# Changing a minibinder against a bacterial nucleotidyltransferase domain-containing protein

Target, a bacterial nucleotidyltransferase domain-containing protein: MEAEDPAELIEKIRQCCSREQAILAAYIFGSGAAGRMRATSDVDVAVWVAPEHEDDFPFLAFAADLDRECRRTVDLVLLNRAGELLKYQVRRHGRLIFERDPRRRRQFEVSSRKRFEDFLYLHKRYMRKVL

Starting binder: SDEEIFYLIAKELVDQGYDEGNKPKVIKSYIAGLVELGVISEDQIEKATELLSKAFERVLEERANQ

Structure prediction before any mutation:
Amino acid sequence: MEAEDPAELIEKIRQCCSREQAILAAYIFGSGAAGRMRATSDVDVAVWVAPEHEDDFPFLAFAADLDRECRRTVDLVLLNRAGELLKYQVRRHGRLIFERDPRRRRQFEVSSRKRFEDFLYLHKRYMRKVL
Amino acid sequence: SDEEIFYLIAKELVDQGYDEGNKPKVIKSYIAGLVELGVISEDQIEKATELLSKAFERVLEERANQ
């Protein structure tokens, strides 16, 4: 199987996201964000949904839609419930591929950066104890 | 306890949907992130990986037994 065109893969993901009104932003990250896609590589996708829909977002159904449309395994992450390191990695190394509400996305990112500083302080402190 | 942080990290990862199928990739990525941020040094990678892997296995066993 030949490697799929990254732009075509991104467009499929974007179209899936557009059908879900709860999704405010989506990112591709990992090897896909760095442009190092192989035909058999998993694709890492992170979505941020409107907070008011976090509890009723159909995560498993949406993941299945992505797998089917992309014809490969898509590793889906719900950023609303992700840990601070993963949020940092997506913010730092990921690529924004879909966005419905730029203002709310920017507010989410600012808030995430503030929480990340607490994460660093606590993790440096506690990991020194065990390592 | 001193190892509680790795258990909490593992719980968070399993809650996000990671499992045995993607465990090596997830652990490697998480540990690499900690090195990038200076939270751990490169000479601590092996021990940190061991502790997170054990925590991951513990969480998965607990969820399977519920």
């Amino acid at each position: 199987m030949e490697a799929e065109d990254p732009a075509e893969l991104i467009e499929k993901i974007r179209q899936c996201c557009s059908r879900e009104q709860a999704i405010l932003a989506a990112y591709i990250f990992g090897s896909g964000a760095a442009g190092r896609m192989r035909a058999t590589s998993d694709v890492d996708v992170a979505v941020w949904v409107a907070p008011e829909h976090e509890d009723d977002f159909p995560f498993l159904a949406f993941a299945a839609d992505l797998d089917r449309e992309c014809r490969r395994t898509v590793d889906l992450v719900l950023l609303n419930r992700a840990g601070e390191l993963l949020k940092y990695q997506v913010r730092r190394h990921g690529r924004l591929i879909f966005e419905r509400d730029p203002r709310r996305r920017r507010q989410f990112e600012v808030s995430s950066r503030k929480r990340f500083e607490d994460f660093l302080y606590l993790h440096k402190r506690y990991m020194r104890k065990v390592l | 306890s001193d190892e509680e942080i790795f258990y909490l990290i593992a719980k968070e990862l399993v809650d996000q949907g990671y499992d045995e199928g993607n465990k090596p990739k997830v652990i490697k990525s998480y540990i690499a992130g900690l090195v990038e941020l200076g939270v751990i040094s490169e000479d601590q990678i092996e021990k940190a990986t061991e502790l997170l892997s054990k925590a991951f296995e513990r969480v998965l066993e607990e969820r399977a037994n519920q």

All structures and effects came from comparing computer predictions, and none was measured.

## Valine in place of Gln16

The starting binder was the first parent sequence. Its Gln16, in the first helix, rested against the target's Ala82. The predicted consequence of valine here was stronger binding, and the mutant became the parent sequence.

Val16 packed against the target's Val77, Arg81, Ala82 and Leu86 and made a backbone-to-backbone hydrogen bond with its Leu78. A compact, nonpolar side chain probably let the helix settle closer to this largely hydrophobic patch.

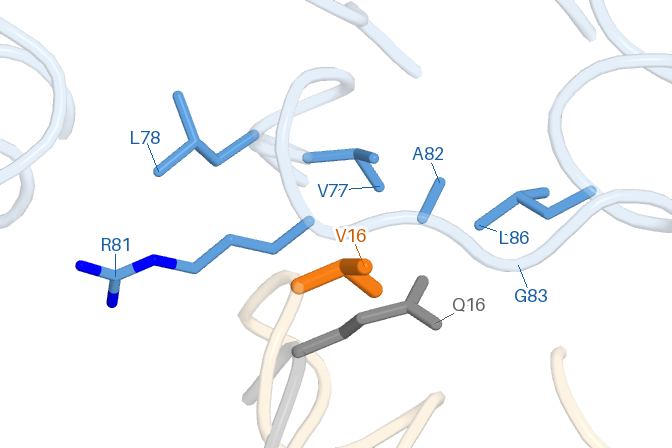
Valine in place of Gln16 near the target's Val77, Arg81, Ala82 and Leu86, with the old side chain gray, the new one orange and target residues blue. Throughout, dashed lines are the polar contacts of just the one model drawn; the text goes by what most predictions agree on, which may be fewer bonds.

## Valine in place of Ile9, alanine in place of Gly33, lysine in place of Leu37

The binder's Ile9 grazed the target's Met127, Gly33 grazed its Leu85 and Gln89, and Leu37 packed against its Tyr88, Phe116 and Leu120. After these changes, the binder showed a large loss in predicted affinity relative to the parent sequence.

No reliable complex emerged. Burying lysine's charge among hydrophobic residues was a plausible cause, though the changes were not separated.

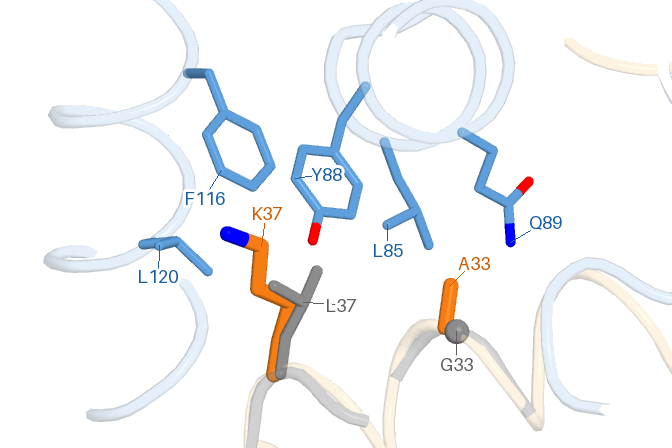
Lysine in place of Leu37 and alanine in place of Gly33, overlaid on the parent's pose near the target's Leu85, Tyr88, Gln89, Phe116 and Leu120.

## Arginine in place of Ile9

From the first helix, the binder's Ile9 only just reached the target's Met127. In silico, the arginine mutant's affinity improved over the parent sequence, and the change was kept.

Arg9 lay against the target's His123 and hydrogen-bonded to it. Its long side chain apparently spanned a gap that isoleucine could not.

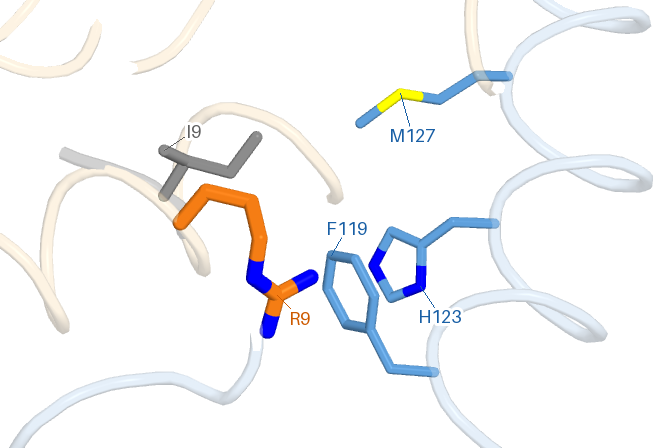
Arginine in place of Ile9, with the target's Phe119, His123 and Met127.

## Glutamine in place of Tyr18, methionine in place of Leu37, valine in place of Gln44

The binder's Tyr18 touched the target's Val77, Leu37 sat against its Tyr88, Phe116 and Leu120, and Gln44 touched its Leu131. These changes were predicted to destabilize the complex severely and were discarded.

The mutant could not be placed with confidence. Three packing residues had changed together, so none could be blamed individually.

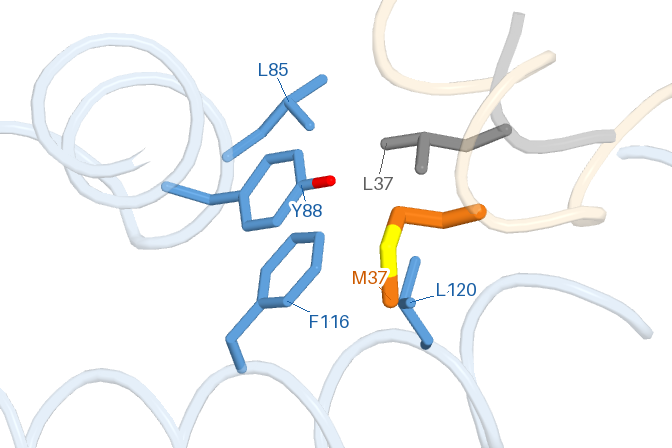
Methionine in place of Leu37, with the target's Leu85, Tyr88, Phe116 and Leu120.

## Asparagine in place of Glu4

Glu4, in the binder's first helix, had no lasting contact with the target. The binder bearing asparagine outperformed the parent sequence in the predictions and replaced it.

Asn4 made no steady contact either, and the binder's Asp2 left the target's Val130. The contacts did not explain the gain.

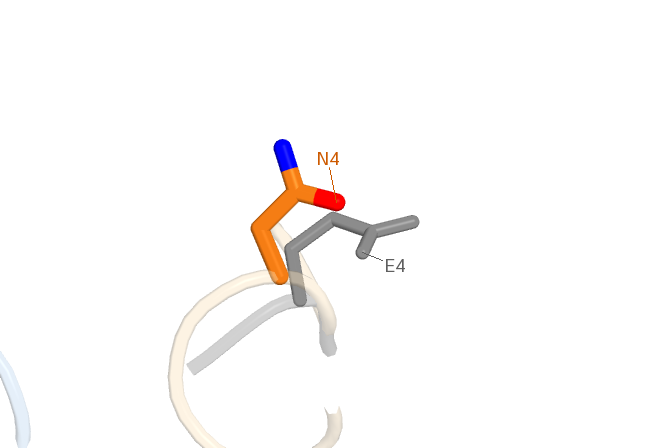
Asparagine in place of Glu4, with no target residue near enough to draw.

## Methionine in place of Ile5

The binder's Ile5 packed against His123, Tyr126 and Met127 on a target helix. The computed consequence of methionine was weaker binding than the parent sequence.

Met5 kept the first two partners but lost Met127. Branched isoleucine probably filled this site better than a flexible, linear chain.

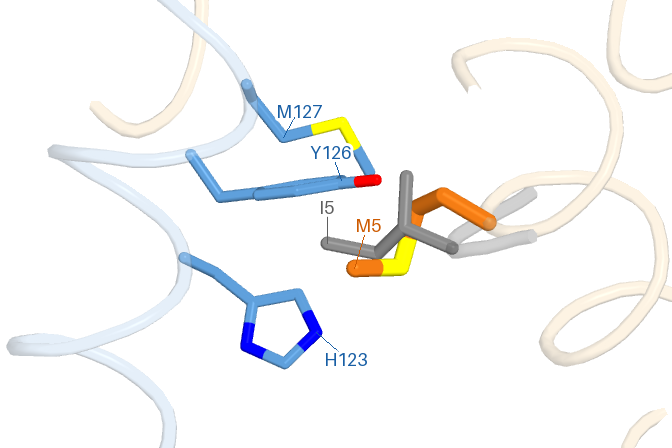
Methionine in place of Ile5, with the target's His123, Tyr126 and Met127.

## Histidine in place of Val39

Val39, in the loop after the binder's second helix, touched the target's His123, Lys124 and Met127. After the change to histidine, expected affinity fell far below that of the parent sequence.

His39 traded the target's Met127 for Leu120, and the binder's Arg9 lost its hydrogen bond. The bulkier, polar ring seemed to disturb a snug nonpolar fit.

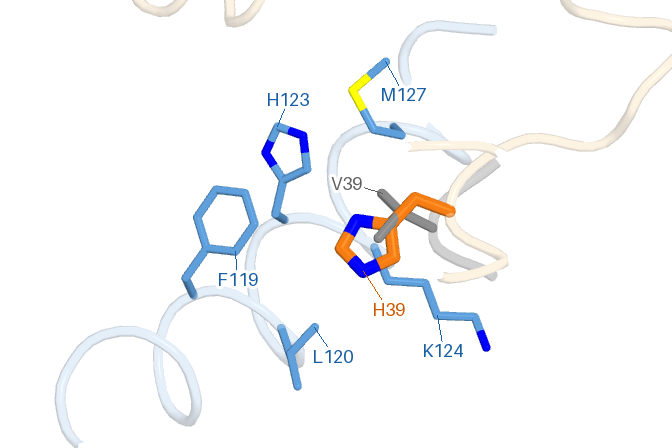
Histidine in place of Val39, with the target's Leu120, His123, Lys124 and Met127.

## Histidine in place of Phe6

The binder's Phe6 lay against the target's Met127 and Leu131. In silico, the histidine mutant's affinity declined sharply relative to the parent sequence.

His6 only brushed Leu131, and the binder's Arg9, Val39 and Ile40 also lost contacts. A smaller, polar ring was probably a poor partner for these greasy side chains.

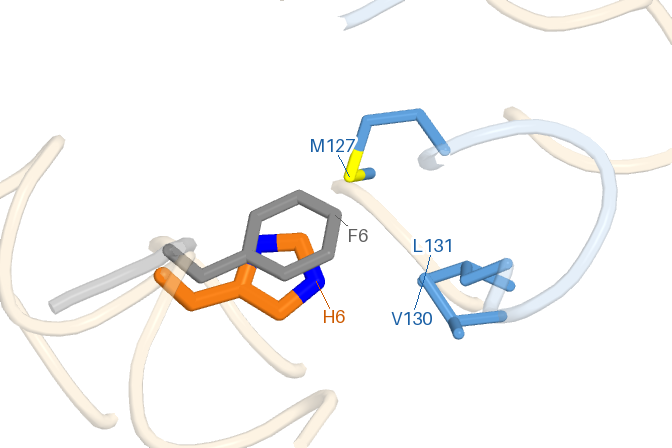
Histidine in place of Phe6, with the target's Met127, Val130 and Leu131.

## Phenylalanine in place of Leu34

Leu34, in the binder's second helix, bridged the target's Leu85 and Met127. Phenylalanine left the predicted stability of the complex about unchanged, and the parent sequence stayed.

Phe34 also reached the target's Phe119 and His123, but the binder's Val16, Val39 and Ala48 lost contacts. The gains and losses may have cancelled.

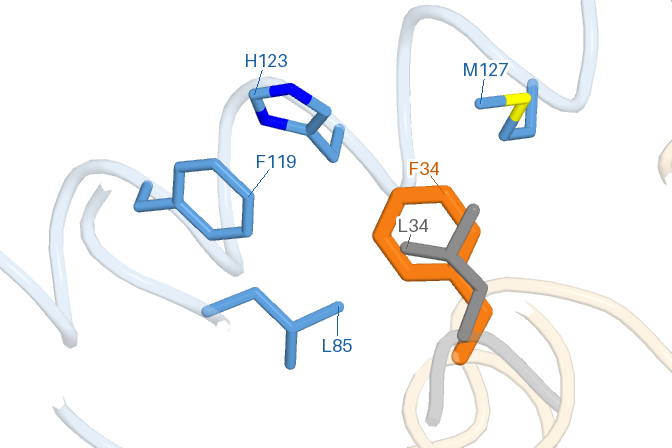
Phenylalanine in place of Leu34, with the target's Leu85, Phe119, His123 and Met127.

## Threonine in place of Asn22, alanine in place of Gly33, tyrosine in place of Leu34

In the binder's second helix, Asn22 skimmed the target's Asp75, Gly33 skimmed its Leu85 and Gln89, and Leu34 packed against its Leu85 and Met127. The binder bearing all three changes was predicted to outperform the parent sequence and became the new parent.

Thr22 remained peripheral, while Ala33 packed against the target's Gln89. Tyr34 kept leucine's partners and hydrogen-bonded to the target's His123, which lost its bond to the binder's Arg9. The binder's Ser29 and Tyr30 gained hydrogen bonds too. This mutant alone could not apportion the credit.

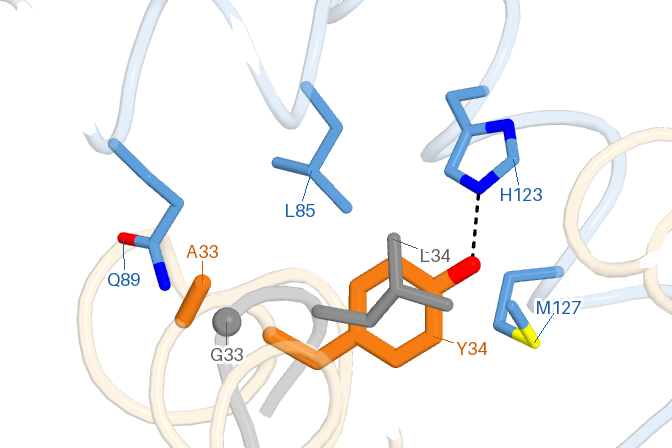
Tyrosine in place of Leu34 and alanine in place of Gly33, with the target's Leu85, Gln89, His123 and Met127.

## Phenylalanine in place of Tyr34

The binder's Tyr34 touched the target's Leu85 and Met127 and hydrogen-bonded to its His123. The modelled consequence of phenylalanine was weaker binding than the parent sequence.

Phe34 packed against the target's Leu85, Phe119 and Met127 but left His123, which bonded to the binder's Arg9 again. Since only a hydroxyl had been removed, tyrosine's advantage likely came from its hydrogen bond.

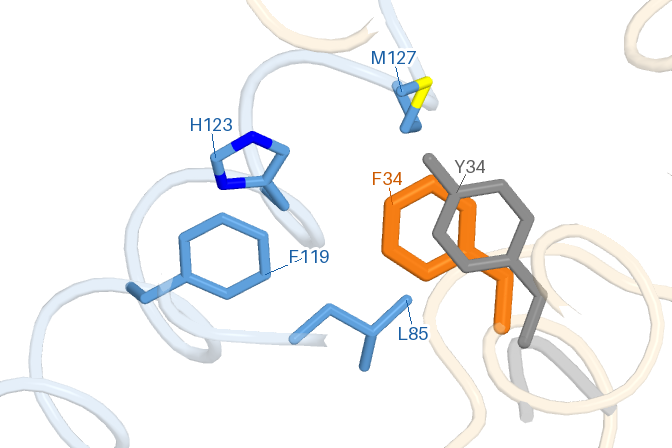
Phenylalanine in place of Tyr34, with the target's Leu85, Phe119, His123 and Met127.

## Lysine in place of Tyr30

Tyr30, in the binder's second helix, covered the target's Leu85 and Leu86 and hydrogen-bonded to the Leu86 backbone. After the change to lysine, the binder showed a large loss in computed affinity relative to the parent sequence.

Lys30 retained only Leu85. A slender, charged chain evidently could not replace both the ring's broad surface and its hydroxyl.

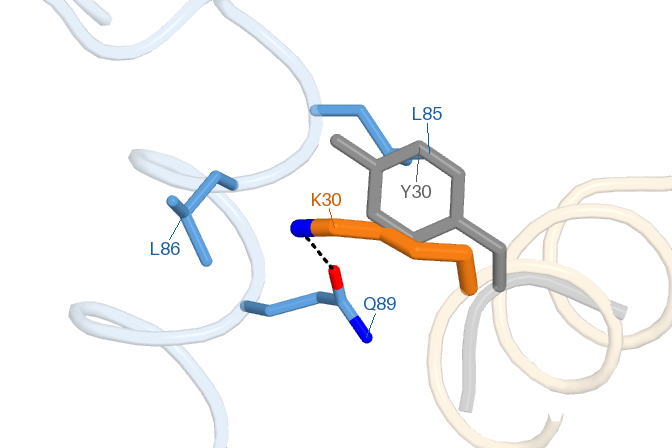
Lysine in place of Tyr30, with the target's Leu85, Leu86 and Gln89.

## Arginine in place of Ser1, isoleucine in place of Arg9, valine in place of Ile40

The binder's Ser1 had no steady partner, Arg9 packed against the target's Phe119 and His123, and Ile40 against its Met127. In silico, this mutant's affinity declined steeply relative to the parent sequence.

Arg1 found no partner, Ile9 kept only the target's His123, and Val40 merely brushed its Leu131. Shortening two interface side chains probably loosened the fit, though neither was isolated here.

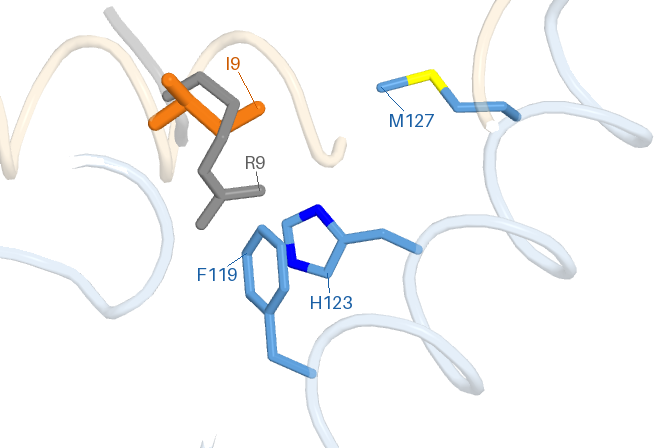
Isoleucine in place of Arg9, with the target's Phe119, His123 and Met127.

## Tryptophan in place of Phe6, tyrosine in place of Thr22, tryptophan in place of Gly38

The binder's Phe6 packed against the target's Met127 and Val130, while Thr22 and Gly38 lightly touched its Asp75 and Lys124, respectively. The changes were predicted to destabilize the complex greatly and were dropped.

No dependable binding arrangement was found. The larger rings may have crowded the interface, or the binder's loop may have needed glycine's backbone freedom.

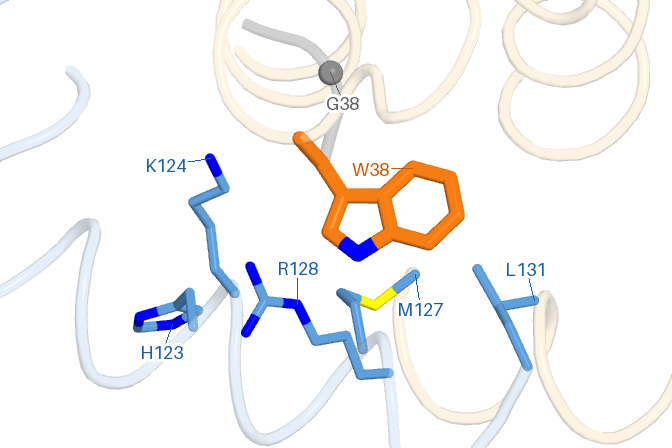
Tryptophan in place of Gly38, with the target's His123, Lys124, Met127, Arg128 and Leu131.

## Aspartate in place of Arg9

The binder's Arg9 stretched along the target's Phe119 and His123. The binder bearing aspartate underperformed the parent sequence in the predictions.

Asp9 scarcely reached His123. As with isoleucine, limited reach was a likely reason, although the reversed charge could also have mattered.

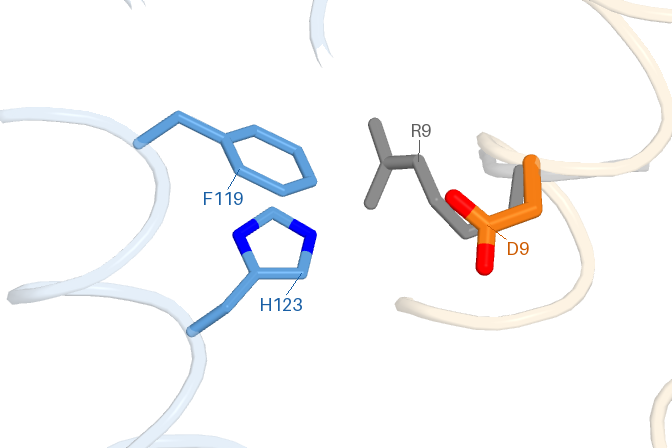
Aspartate in place of Arg9, with the target's Phe119 and His123.

## Tyrosine in place of Phe6

The binder's Phe6 rested on the target's Met127 and Val130. The predicted consequence of tyrosine was weaker binding than the parent sequence.

Tyr6 only grazed Met127, which also lost contact with the binder's Tyr34 and Ile40. Together with the histidine mutant, this suggested that polar groups suited this hydrophobic patch poorly.

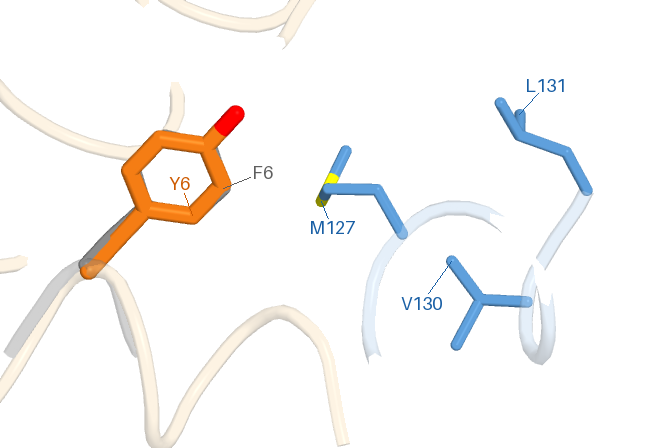
Tyrosine in place of Phe6, with the target's Met127, Val130 and Leu131.

## Phenylalanine in place of Tyr18, methionine in place of Thr22, lysine in place of Glu36

The binder's Tyr18 touched the target's Val77, Thr22 skimmed its Asp75, and Glu36 hydrogen-bonded to its Tyr88 and His93. After these changes, modelled affinity dropped far below that of the parent sequence.

Phe18 shifted to the target's Leu86, while Met22 and Lys36 had no steady partners. Losing glutamate's hydrogen bonds plausibly contributed, but that change was never tested alone.

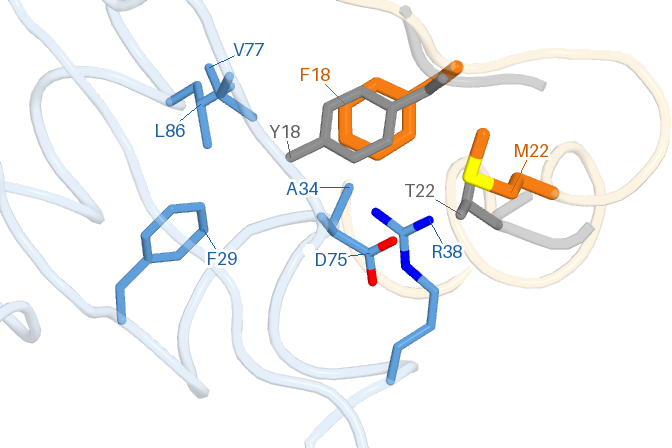
Phenylalanine in place of Tyr18 and methionine in place of Thr22, with the target's Phe29, Asp75, Val77 and Leu86.

## Tyrosine in place of Lys47

Lys47, in the binder's third helix, made only glancing contact with the target's Leu131. In silico, the tyrosine mutant's affinity was on par with the parent sequence, which was retained.

Tyr47 packed against Leu131, but the binder's Phe6 left the target's Val130, perhaps offsetting any gain.

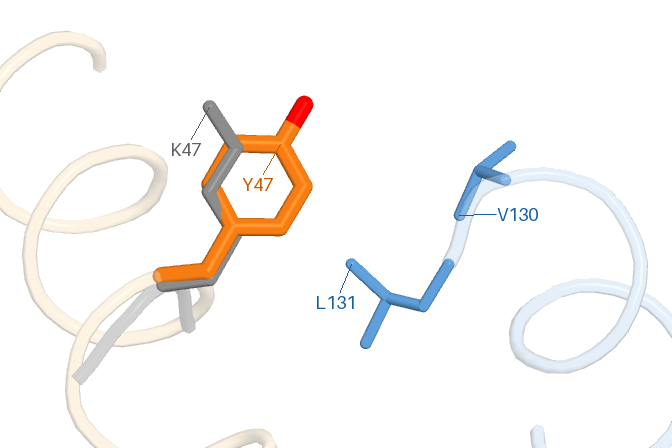
Tyrosine in place of Lys47, with the target's Val130 and Leu131.

## The resulting binder and the target's preferences

The best design carried Asn4, Arg9, Val16, Thr22, Ala33 and Tyr34. It had a confidently modelled interface and was predicted to bind far better than the starting binder.

Final binder: SDENIFYLRAKELVDVGYDEGTKPKVIKSYIAAYVELGVISEDQIEKATELLSKAFERVLEERANQ

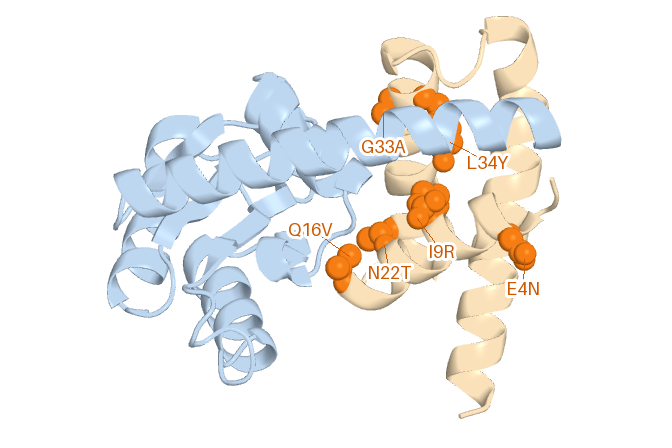
The final complex, with the target pale blue, the binder pale orange and the side chains that differ from the start shown as orange spheres.

The predictions favored nonpolar side chains around the target's Met127, supplied by the binder's Ile5, Phe6 and Val39, and a compact valine at binder position 16 against the target's Arg81 and Ala82. They favored tyrosine at binder positions 30 and 34, where the rings packed on the target's Leu85 and the hydroxyls could reach its Leu86 backbone and His123. Binder position 9 did best with a long arginine along the target's Phe119 and His123.

The binder's Leu37, against the target's Tyr88, Phe116 and Leu120, and Glu36, bonded to its Tyr88 and His93, also looked worth keeping, though both were changed only in combinations. The binder's Lys25 formed salt bridges with the target's Asp44 and Asp75 but was never varied.

The predictions disfavored methionine at binder position 5, polar rings at 6 and 39, shorter side chains at 9, lysine at 30 and loss of the hydroxyl at 34. Extra aromatic contact alone brought no predicted gain, whereas a hydroxyl helped where it found a hydrogen-bonding partner.